Designing a nanobody against YmcA

The target is the cell fate regulator YmcA from Alicyclobacillus: MDRNELWAEAEELADLLLKCPEIEAYLEAEASLREDAAAQAKMARLRELQEEIGTFQARQVPEAYYAHLIQEAESLLDELEKIPIVQAFLEAQQAVNDLLQEVTDRLAAAVRQRMHPHPPVQGTHTDHPPPSI

The starting nanobody, numbered sequentially along its chain, is: EVQLVESGGGLVQAGGFLRLSCELRGSISSPYRVAWFRQAPGKEREFVAGMTLSTSYAEFVKGRFTISRDNAKSTVYLQMSSLKPEDTAIYFCARKLTLTISTDPSEYLYWGRGTQVTVSS

The predicted pose of the binder on its target:
């Protein structure tokens, strides 16, 4: 089989995925978040703090020396988590990740079944264990 | 200044259940940005479950463990059911300074001392 044919089919799948409601919701939430100047300023400051804290940790500086940076980062995170457009973005991002994981799982299961056809199913076929008894 | 204190571990028979607690002390932050890790003797720490505004679970525990929180108590819980001997480990809670959860233990700033879970045959 020509691998170029395989990649072309994968690109067609990606085009279909882009039409899913999960992807549309993510793009809308991302655009709304990008245009919220207050949220963007908080996220930019948080990124700076994370870099500084990471540097201090890597150099094994005593935490008391940069505790004020940690407190500021904690405060920004608490504020960001309460902003509705940030909540919507994180939920939409999770929904996209879940969709892509499901596609991956379904592809893997379909390939495995075609390699190893199983006998007629007598019970539930699921990707997680049944609830314990 | 932030402390994570685990509790609720113990000895239980296979098929049993436990609820682990992770109390955040010395902080006024919500009980988000917390994950549970576990470490069996001779093994590396591995991600179990994490909580931000959403939840994430390792593949090996999906359907058996549930992560939840109580904001008033600043506490995150790990409800464990259908326990197996393979679940025997020290369980740690950890907190990071990001909006998302990571399975990489090196990304976590704060760690509790851990609570022992032992599942007998």
């Amino acid at each position: 089989m020509d691998r170029n044919e395989l990649w072309a089919e994968a690109e067609e799948l990606a085009d279909l995925l882009l039409k899913c409601p999960e992807i549309e919701a993510y793009l809308e939430a991302e655009a709304s978040l990008r245009e919220d100047a207050a949220a963007q300023a908080k996220m930019a400051r948080l990124r700076e703090l994370q870099e500084e804290i990471g540097t201090f940790q890597a150099r094994q500086v005593p935490e008391a020396y940069y505790a004020h940076l940690i407190q500021e980062a904690e405060s920004l995170l608490d504020e960001l988590e309460k902003i509705p457009i940030v909540q919507a973005f994180l939920e939409a991002q999770q929904a996209v990740n879940d969709l892509l994981q499901e596609v991956t799982d379904r592809l893997a299961a379909a390939v495995r079944q075609r390699m190893h056809p199983h006998p007629p199913v007598q019970g539930t076929h699921t990707d997680h264990p049944p609830p314990s008894i | 200044e932030v402390q994570l204190v685990e509790s609720g571990g113990g000895l239980v028979q296979a098929g049993g259940f436990l609820r682990l607690s992770c109390e955040l002390r010395g902080s006024i932050s919500s009980p988000y940005r917390v994950a549970w890790f576990r470490q069996a003797p001779g093994k590396e720490r591995e991600f179990v479950a994490g909580m931000t505004l959403s939840t994430s679970y390792a593949e090996f525990v999906k359907g058996r463990f549930t992560i939840s929180r109580d904001n008033a108590k600043s506490t995150v819980y790990l409800q464990m059911s259908s326990l197996k001997p393979e679940d025997t480990a020290i369980y740690f809670c950890a907190r990071k300074l990001t909006l998302t959860i990571s399975t990489d233990p090196s990304e976590y700033l704060y760690w509790g001392r851990g609570t022992q879970v032992t599942v007998s045959s």

All structures and mutation effects here are inferred from a model's predictions of the interface, not measured.

Trial 1. What does S54V do in the binder's CDR2? Result: The predicted effect is positive, and this becomes the working design. Ser54 hydrogen-bonds to the target's Gln94 and rests against it. Valine gives up that bond but packs against Leu90 and Glu91 as well as Gln94, suggesting that nonpolar contact along this helix is worth more than the hydroxyl.

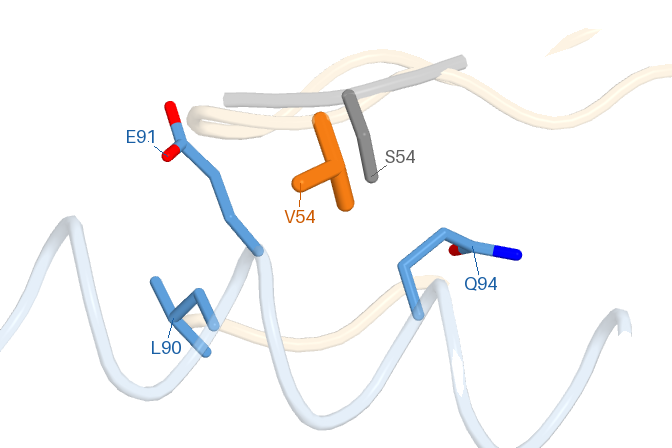
S54V beside target Leu90, Glu91 and Gln94, with the old side chain gray, the new one orange and target residues blue. Each close-up shows one of several predicted models, with close polar atoms joined by dashes; only those that persist from model to model count as bonds in the text.

Trial 2. How does the design respond to T55E+T98S, in CDR2 and CDR3? Result: Computed binding goes up, and both mutations are carried forward. Before and after, binder residue 55 only grazes the target's Gln94, and residue 98 only grazes Gln50 and Leu77. The contacts do not explain the gain, and neither mutation can be credited alone.

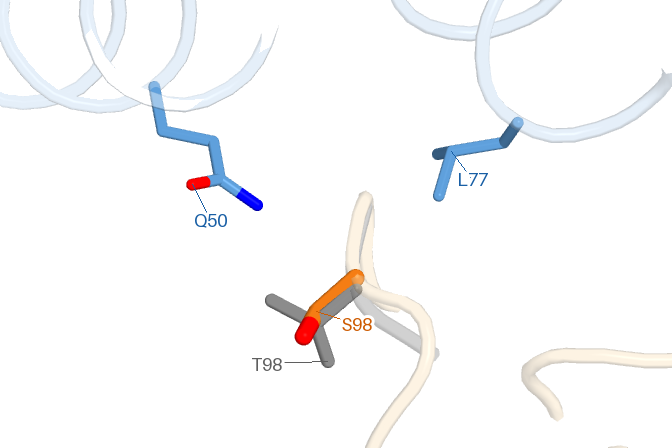
T98S near target Gln50 and Leu77.

Trial 3. What happens when L53V shortens a CDR2 side chain? Result: The score is about level, so Leu53 stays. Valine lies against the same target residues as leucine: Glu81, Gln87 and Leu90. Elsewhere, binder Arg33 adds packing on Glu81 and binder Leu109 on Gln57. Either aliphatic side chain seems able to cover this patch.

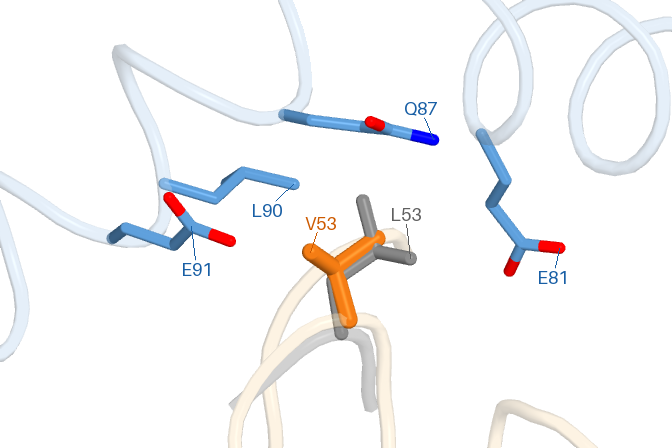
L53V with target Glu81, Gln87, Leu90 and Glu91.

Trial 4. What comes of Y32N, which trades a CDR1 ring for a small amide? Result: Predicted binding hardly moves, and the mutation is not kept. Tyr32 leans on the target's Glu81, whereas asparagine hydrogen-bonds to it. One way of meeting the glutamate appears about as useful as the other.

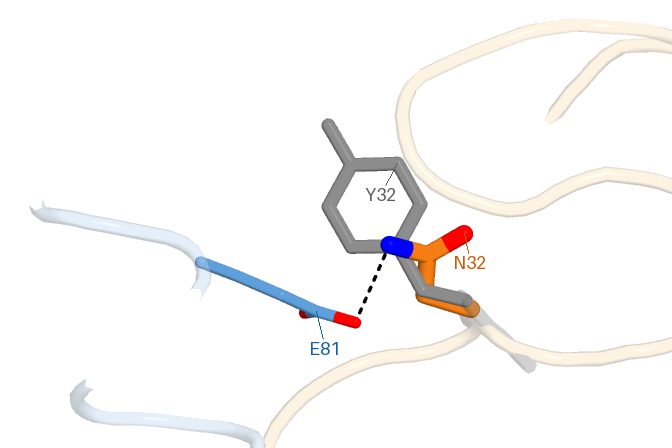
Y32N beside target Glu81.

Trial 5. How does Y32R+K96I, spanning CDR1 and CDR3, compare? Result: It is superior by the score and becomes the working design. Arg32 replaces tyrosine's packing with a salt bridge to the target's Glu81, while binder residue 96 has no lasting target contact as lysine or isoleucine. Pairing a positive charge with this acidic surface is a plausible cause, but the mutations are not tested separately, so Ile96 may contribute.

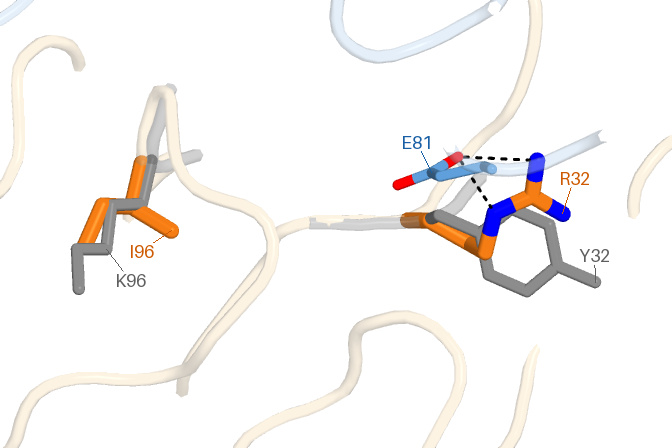
Y32R+K96I, with target Glu81.

Trial 6. What if V54I+L109I puts isoleucine in both CDR2 and CDR3? Result: The predicted effect is neutral, and neither mutation is adopted. Ile54 covers the target's Leu90, Glu91 and Gln94 just as valine does. Ile109 keeps leucine's contact with target Ile70 and adds Gln57, while binder Leu99 reaches Val86. These conservative swaps seem tolerated, but the added contacts bring no evident gain.

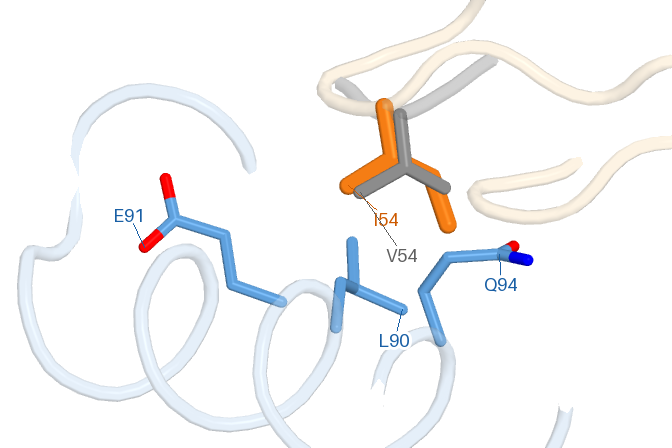
V54I with target Leu90, Glu91 and Gln94.

Trial 7. What follows from R33S in CDR1? Result: Computed binding goes down, so Arg33 stays. The arginine forms salt bridges with the target's Glu74, Asp78 and Glu81 and lies against Leu77; serine merely brushes Glu81. The binder's neighboring Arg32 picks up Glu74 and Asp78, yet this does not make up the loss. Position 33 probably needs both length and positive charge.

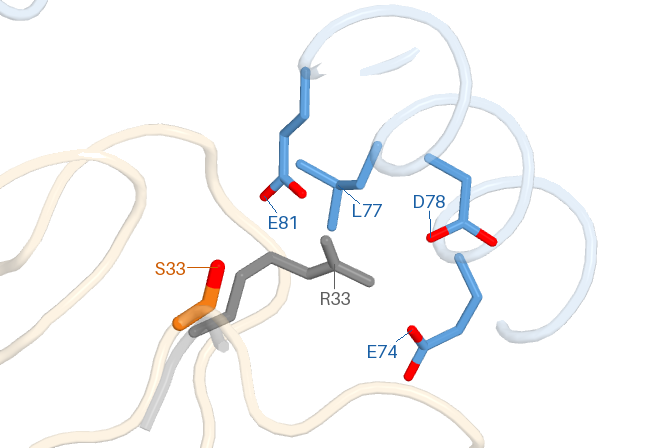
R33S facing target Glu74, Leu77, Asp78 and Glu81.

Trial 8. And what of R33N+T100M, in CDR1 and CDR3? Result: The predicted effect is strongly negative, and both are discarded. Asn33 loses arginine's salt bridges and hardly reaches the target's Glu81. Binder Arg32 again engages Glu74 and Asp78, but binder Ser29 loses its hydrogen bond to Asp78. Met100, like threonine, only skims target Leu90 and Gln93. Given trial 7, losing Arg33 is the likely main cause, though methionine's share is unknown.

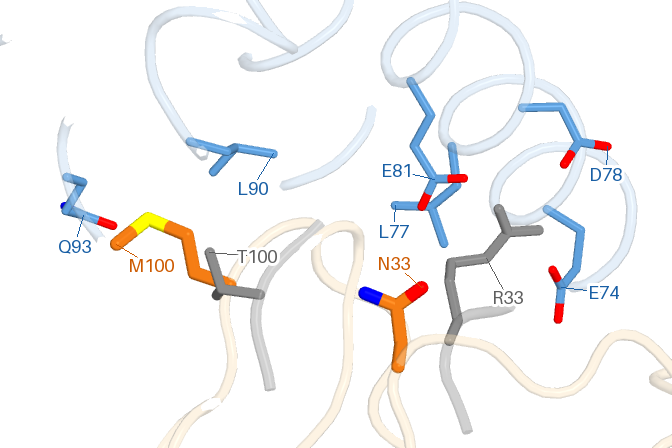
R33N+T100M with target Glu74, Leu77, Asp78, Glu81, Leu90 and Gln93.

Trial 9. How does L99W, a larger hydrophobic residue in CDR3, fare? Result: It is inferior by the score, and Leu99 is retained. Leucine nestles among the target's Leu77, Leu80 and Leu90. Tryptophan keeps Leu80 and reaches Met43 but loses Leu77 and Leu90. The bulky ring apparently cannot sit where leucine does, so shape seems to matter as well as hydrophobicity.

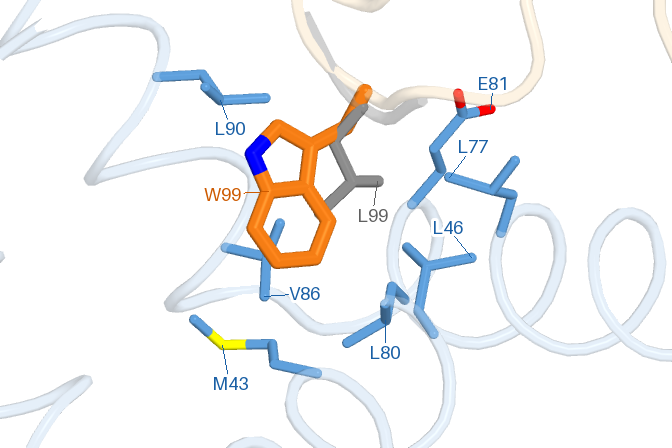
L99W among target Met43, Leu46, Leu77, Leu80, Glu81, Val86 and Leu90.

Trial 10. What do the acidic mutations S29E+T100D do in CDR1 and CDR3? Result: Computed binding holds roughly steady, and the working design stands. Ser29 hydrogen-bonds to the target's Asp78. Glu29 instead forms a salt bridge with Lys82 while pressing its negative charge close to Asp78, so attraction and repulsion may cancel. Binder residue 100 remains at the fringe of target Leu90 and Gln93.

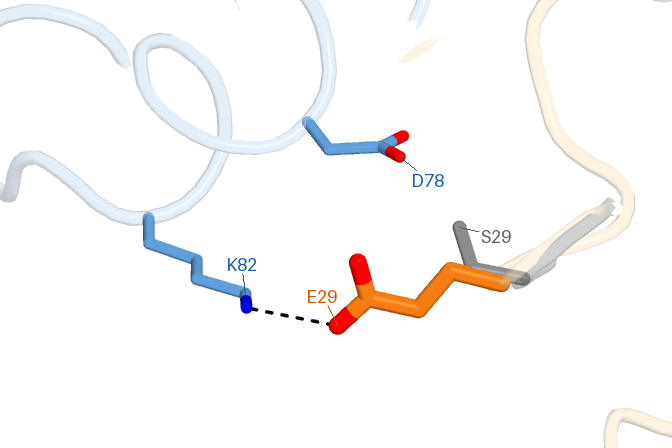
S29E beside target Asp78 and Lys82.

Trial 11. Where does S98D+Y108L, both in CDR3, leave the design? Result: There is no clear predicted change, and neither is kept. Binder Asp98 gains a hydrogen bond to the target's Gln50, which serine only grazes. Meanwhile, Leu108 loses the backbone hydrogen bond that Tyr108 makes with target Gln57. The gain and loss may offset each other, or both may be minor.

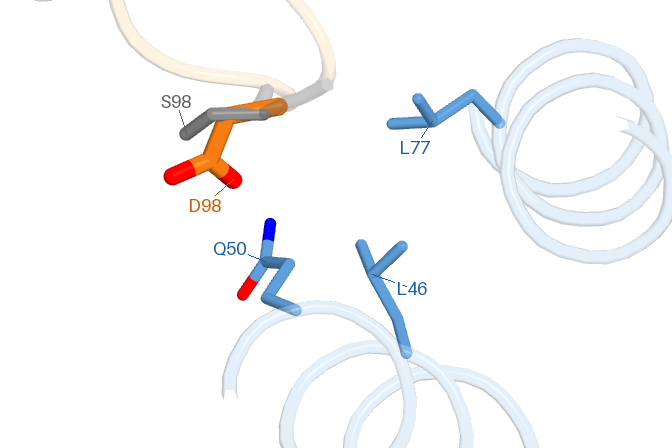
S98D near target Leu46, Gln50 and Leu77.

Trial 12. What happens when L99D+Y110R places charges in CDR3? Result: Computed binding falls sharply, and the pair is dropped. Asp99 abandons leucine's packing on the target's Leu77, Leu80 and Leu90, keeping only a faint touch on Leu77. Arg110 forms a salt bridge with target Glu63 in place of tyrosine's hydrogen bond and packing, and the binder shifts on the target. A carboxylate is probably ill suited to the leucine patch, although either mutation could contribute.

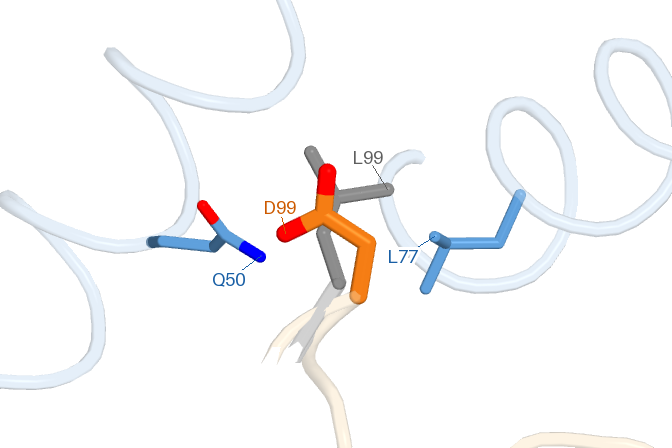
L99D near target Gln50 and Leu77, with the old binder laid onto the new pose.

Trial 13. What is the effect of V54S+E55G in CDR2? Result: The predicted effect is negative, so Val54 and Glu55 remain. Ser54 and the Gly55 backbone hydrogen-bond to the target's Gln94, as do binder Thr52 and the Leu53 backbone. However, valine's packing disappears, and Leu53 leaves target Glu81 and Gln87 for Glu91. As in trial 1, nonpolar packing seems preferable to hydrogen bonds here, though glycine's flexibility may also matter.

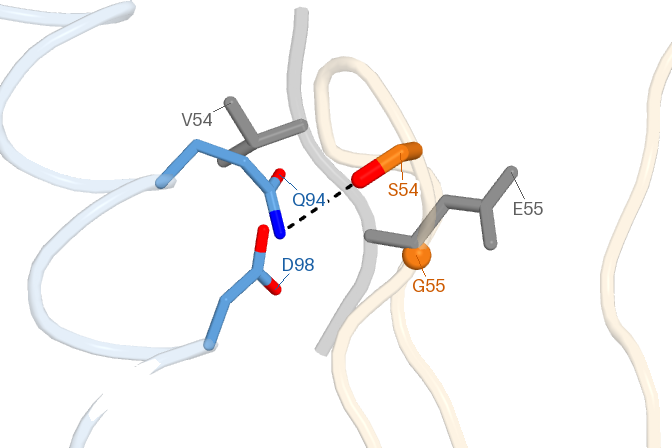
V54S+E55G near target Gln94 and Asp98, with the old binder laid onto the new pose.

Trial 14. What does an aromatic ring do in CDR1, as R33F? Result: This variant is inferior by the score and is set aside. Phenylalanine preserves the packing on the target's Leu77 but cannot form arginine's salt bridges with Glu74, Asp78 and Glu81. Binder Ser29 switches its hydrogen bonding from Asp78 to Glu74. Together with the serine and asparagine variants, this suggests that bulk cannot stand in for the charge.

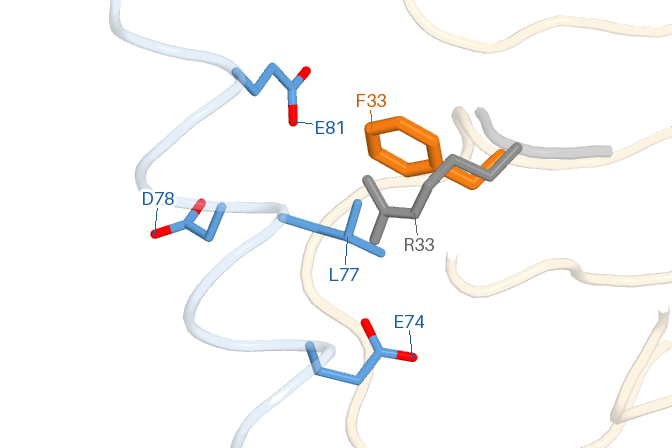
R33F facing target Glu74, Leu77, Asp78 and Glu81.

Trial 15. How does S106L in CDR3 affect the design? Result: The score is essentially unchanged, and Ser106 stays. Neither serine nor leucine makes a persistent target contact here, although binder Leu109 gains packing on target Gln57. A hydrophobic side chain presumably offers little when it has no partner.

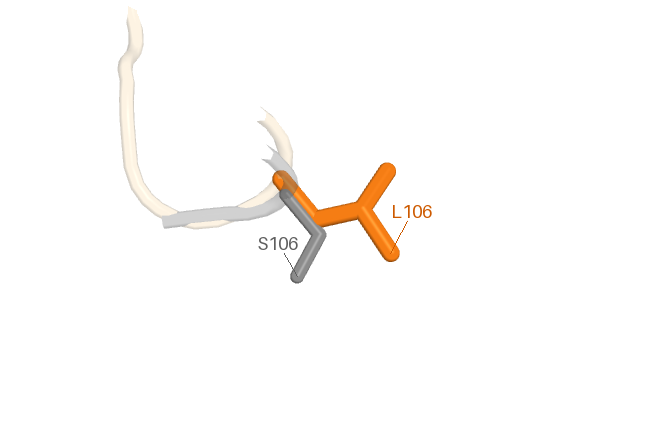
S106L, with no target residue close enough to be drawn.

Trial 16. What comes of the adjacent CDR3 mutations L97P+S98V? Result: Computed binding goes down steeply, and neither is carried forward. Pro97 keeps the backbone hydrogen bond to the target's Gln50 but loses leucine's packing on Glu74 and Leu77. Val98 only brushes Leu77. Binder Leu99 also trades target Leu90 for Val86, and Leu109 trades Ile70 for Gln57. Lost packing and proline's constraint on the loop are plausible causes, but valine's part cannot be separated.

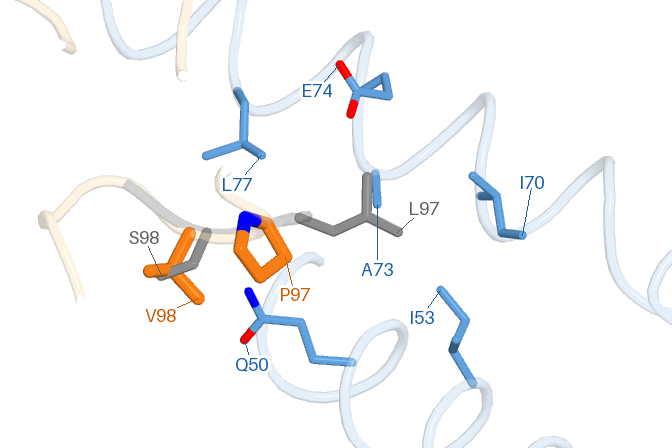
L97P+S98V with target Gln50, Ile53, Ile70, Ala73, Glu74 and Leu77.

Trial 17. How does L99F+Y110S, also in CDR3, compare? Result: It is far inferior by the score, and the working design is unchanged. Phe99 retains leucine's contacts with the target's Leu77, Leu80 and Leu90 and adds Glu81. Ser110 loses tyrosine's hydrogen bond and packing with target Glu63, leaving it without a stable partner. This points toward the loss of Tyr110, though phenylalanine could fit poorly despite its contacts.

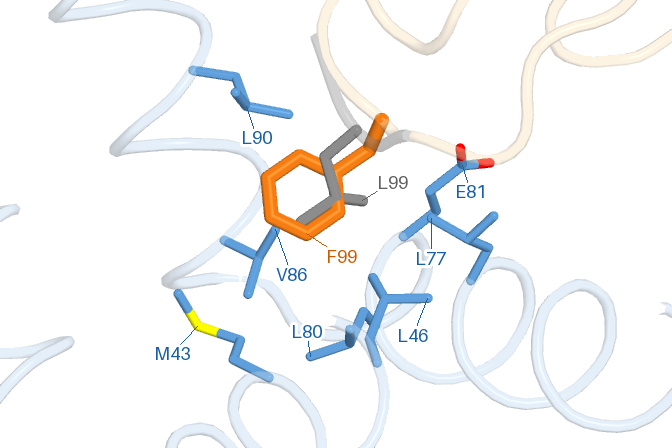
L99F among target Met43, Leu46, Leu77, Leu80, Glu81, Val86 and Leu90.

The best design overall comes from trial 5 and carries Y32R+S54V+T55E+K96I+T98S. It is far superior to the start by the score, and its interface is predicted with confidence.

Its sequence is: EVQLVESGGGLVQAGGFLRLSCELRGSISSPRRVAWFRQAPGKEREFVAGMTLVESYAEFVKGRFTISRDNAKSTVYLQMSSLKPEDTAIYFCARILSLTISTDPSEYLYWGRGTQVTVSS

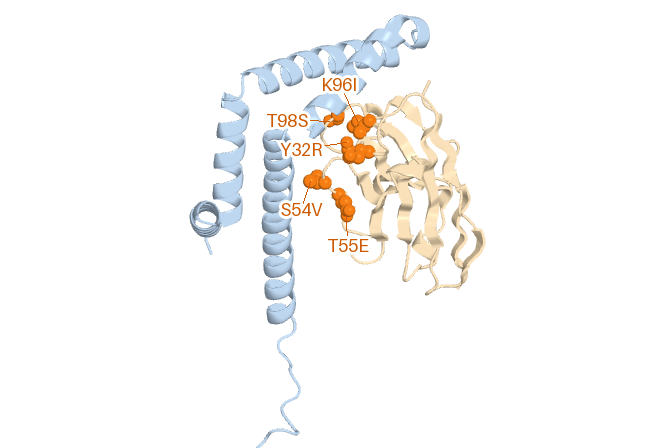
The final complex, with the target pale blue, the binder pale orange and side chains that differ from the start as orange spheres.

What does this target want from a binder? The predictions favor positive charge against its acidic Glu74, Asp78 and Glu81. Binder Arg33 has the clearest support, since serine, asparagine and phenylalanine variants all fare worse. Arg32 and Arg95 pair with Glu81 and Glu74, though neither is tested alone.

Beside those charges, the predictions favor aliphatic packing: binder Leu97 on target Glu74 and Leu77, and Leu99 among Leu77, Leu80 and Leu90. In CDR2, leucine or valine suits position 53, and valine or isoleucine suits position 54 against target Leu90, Glu91 and Gln94. Toward the end of CDR3, they favor leucine or isoleucine at 109 against target Ile70 and keeping Tyr110 against Glu63, although that tyrosine is only ever replaced together with Leu99.

The predictions argue against removing the charge at binder position 33, tryptophan at 99 and serine at 54. With less certainty, because the mutations come in pairs, they also disfavor aspartate at 99 and proline at 97. Extra hydrogen bonds bought at the cost of packing, or hydrophobic side chains that meet no target residue, bring no predicted gain.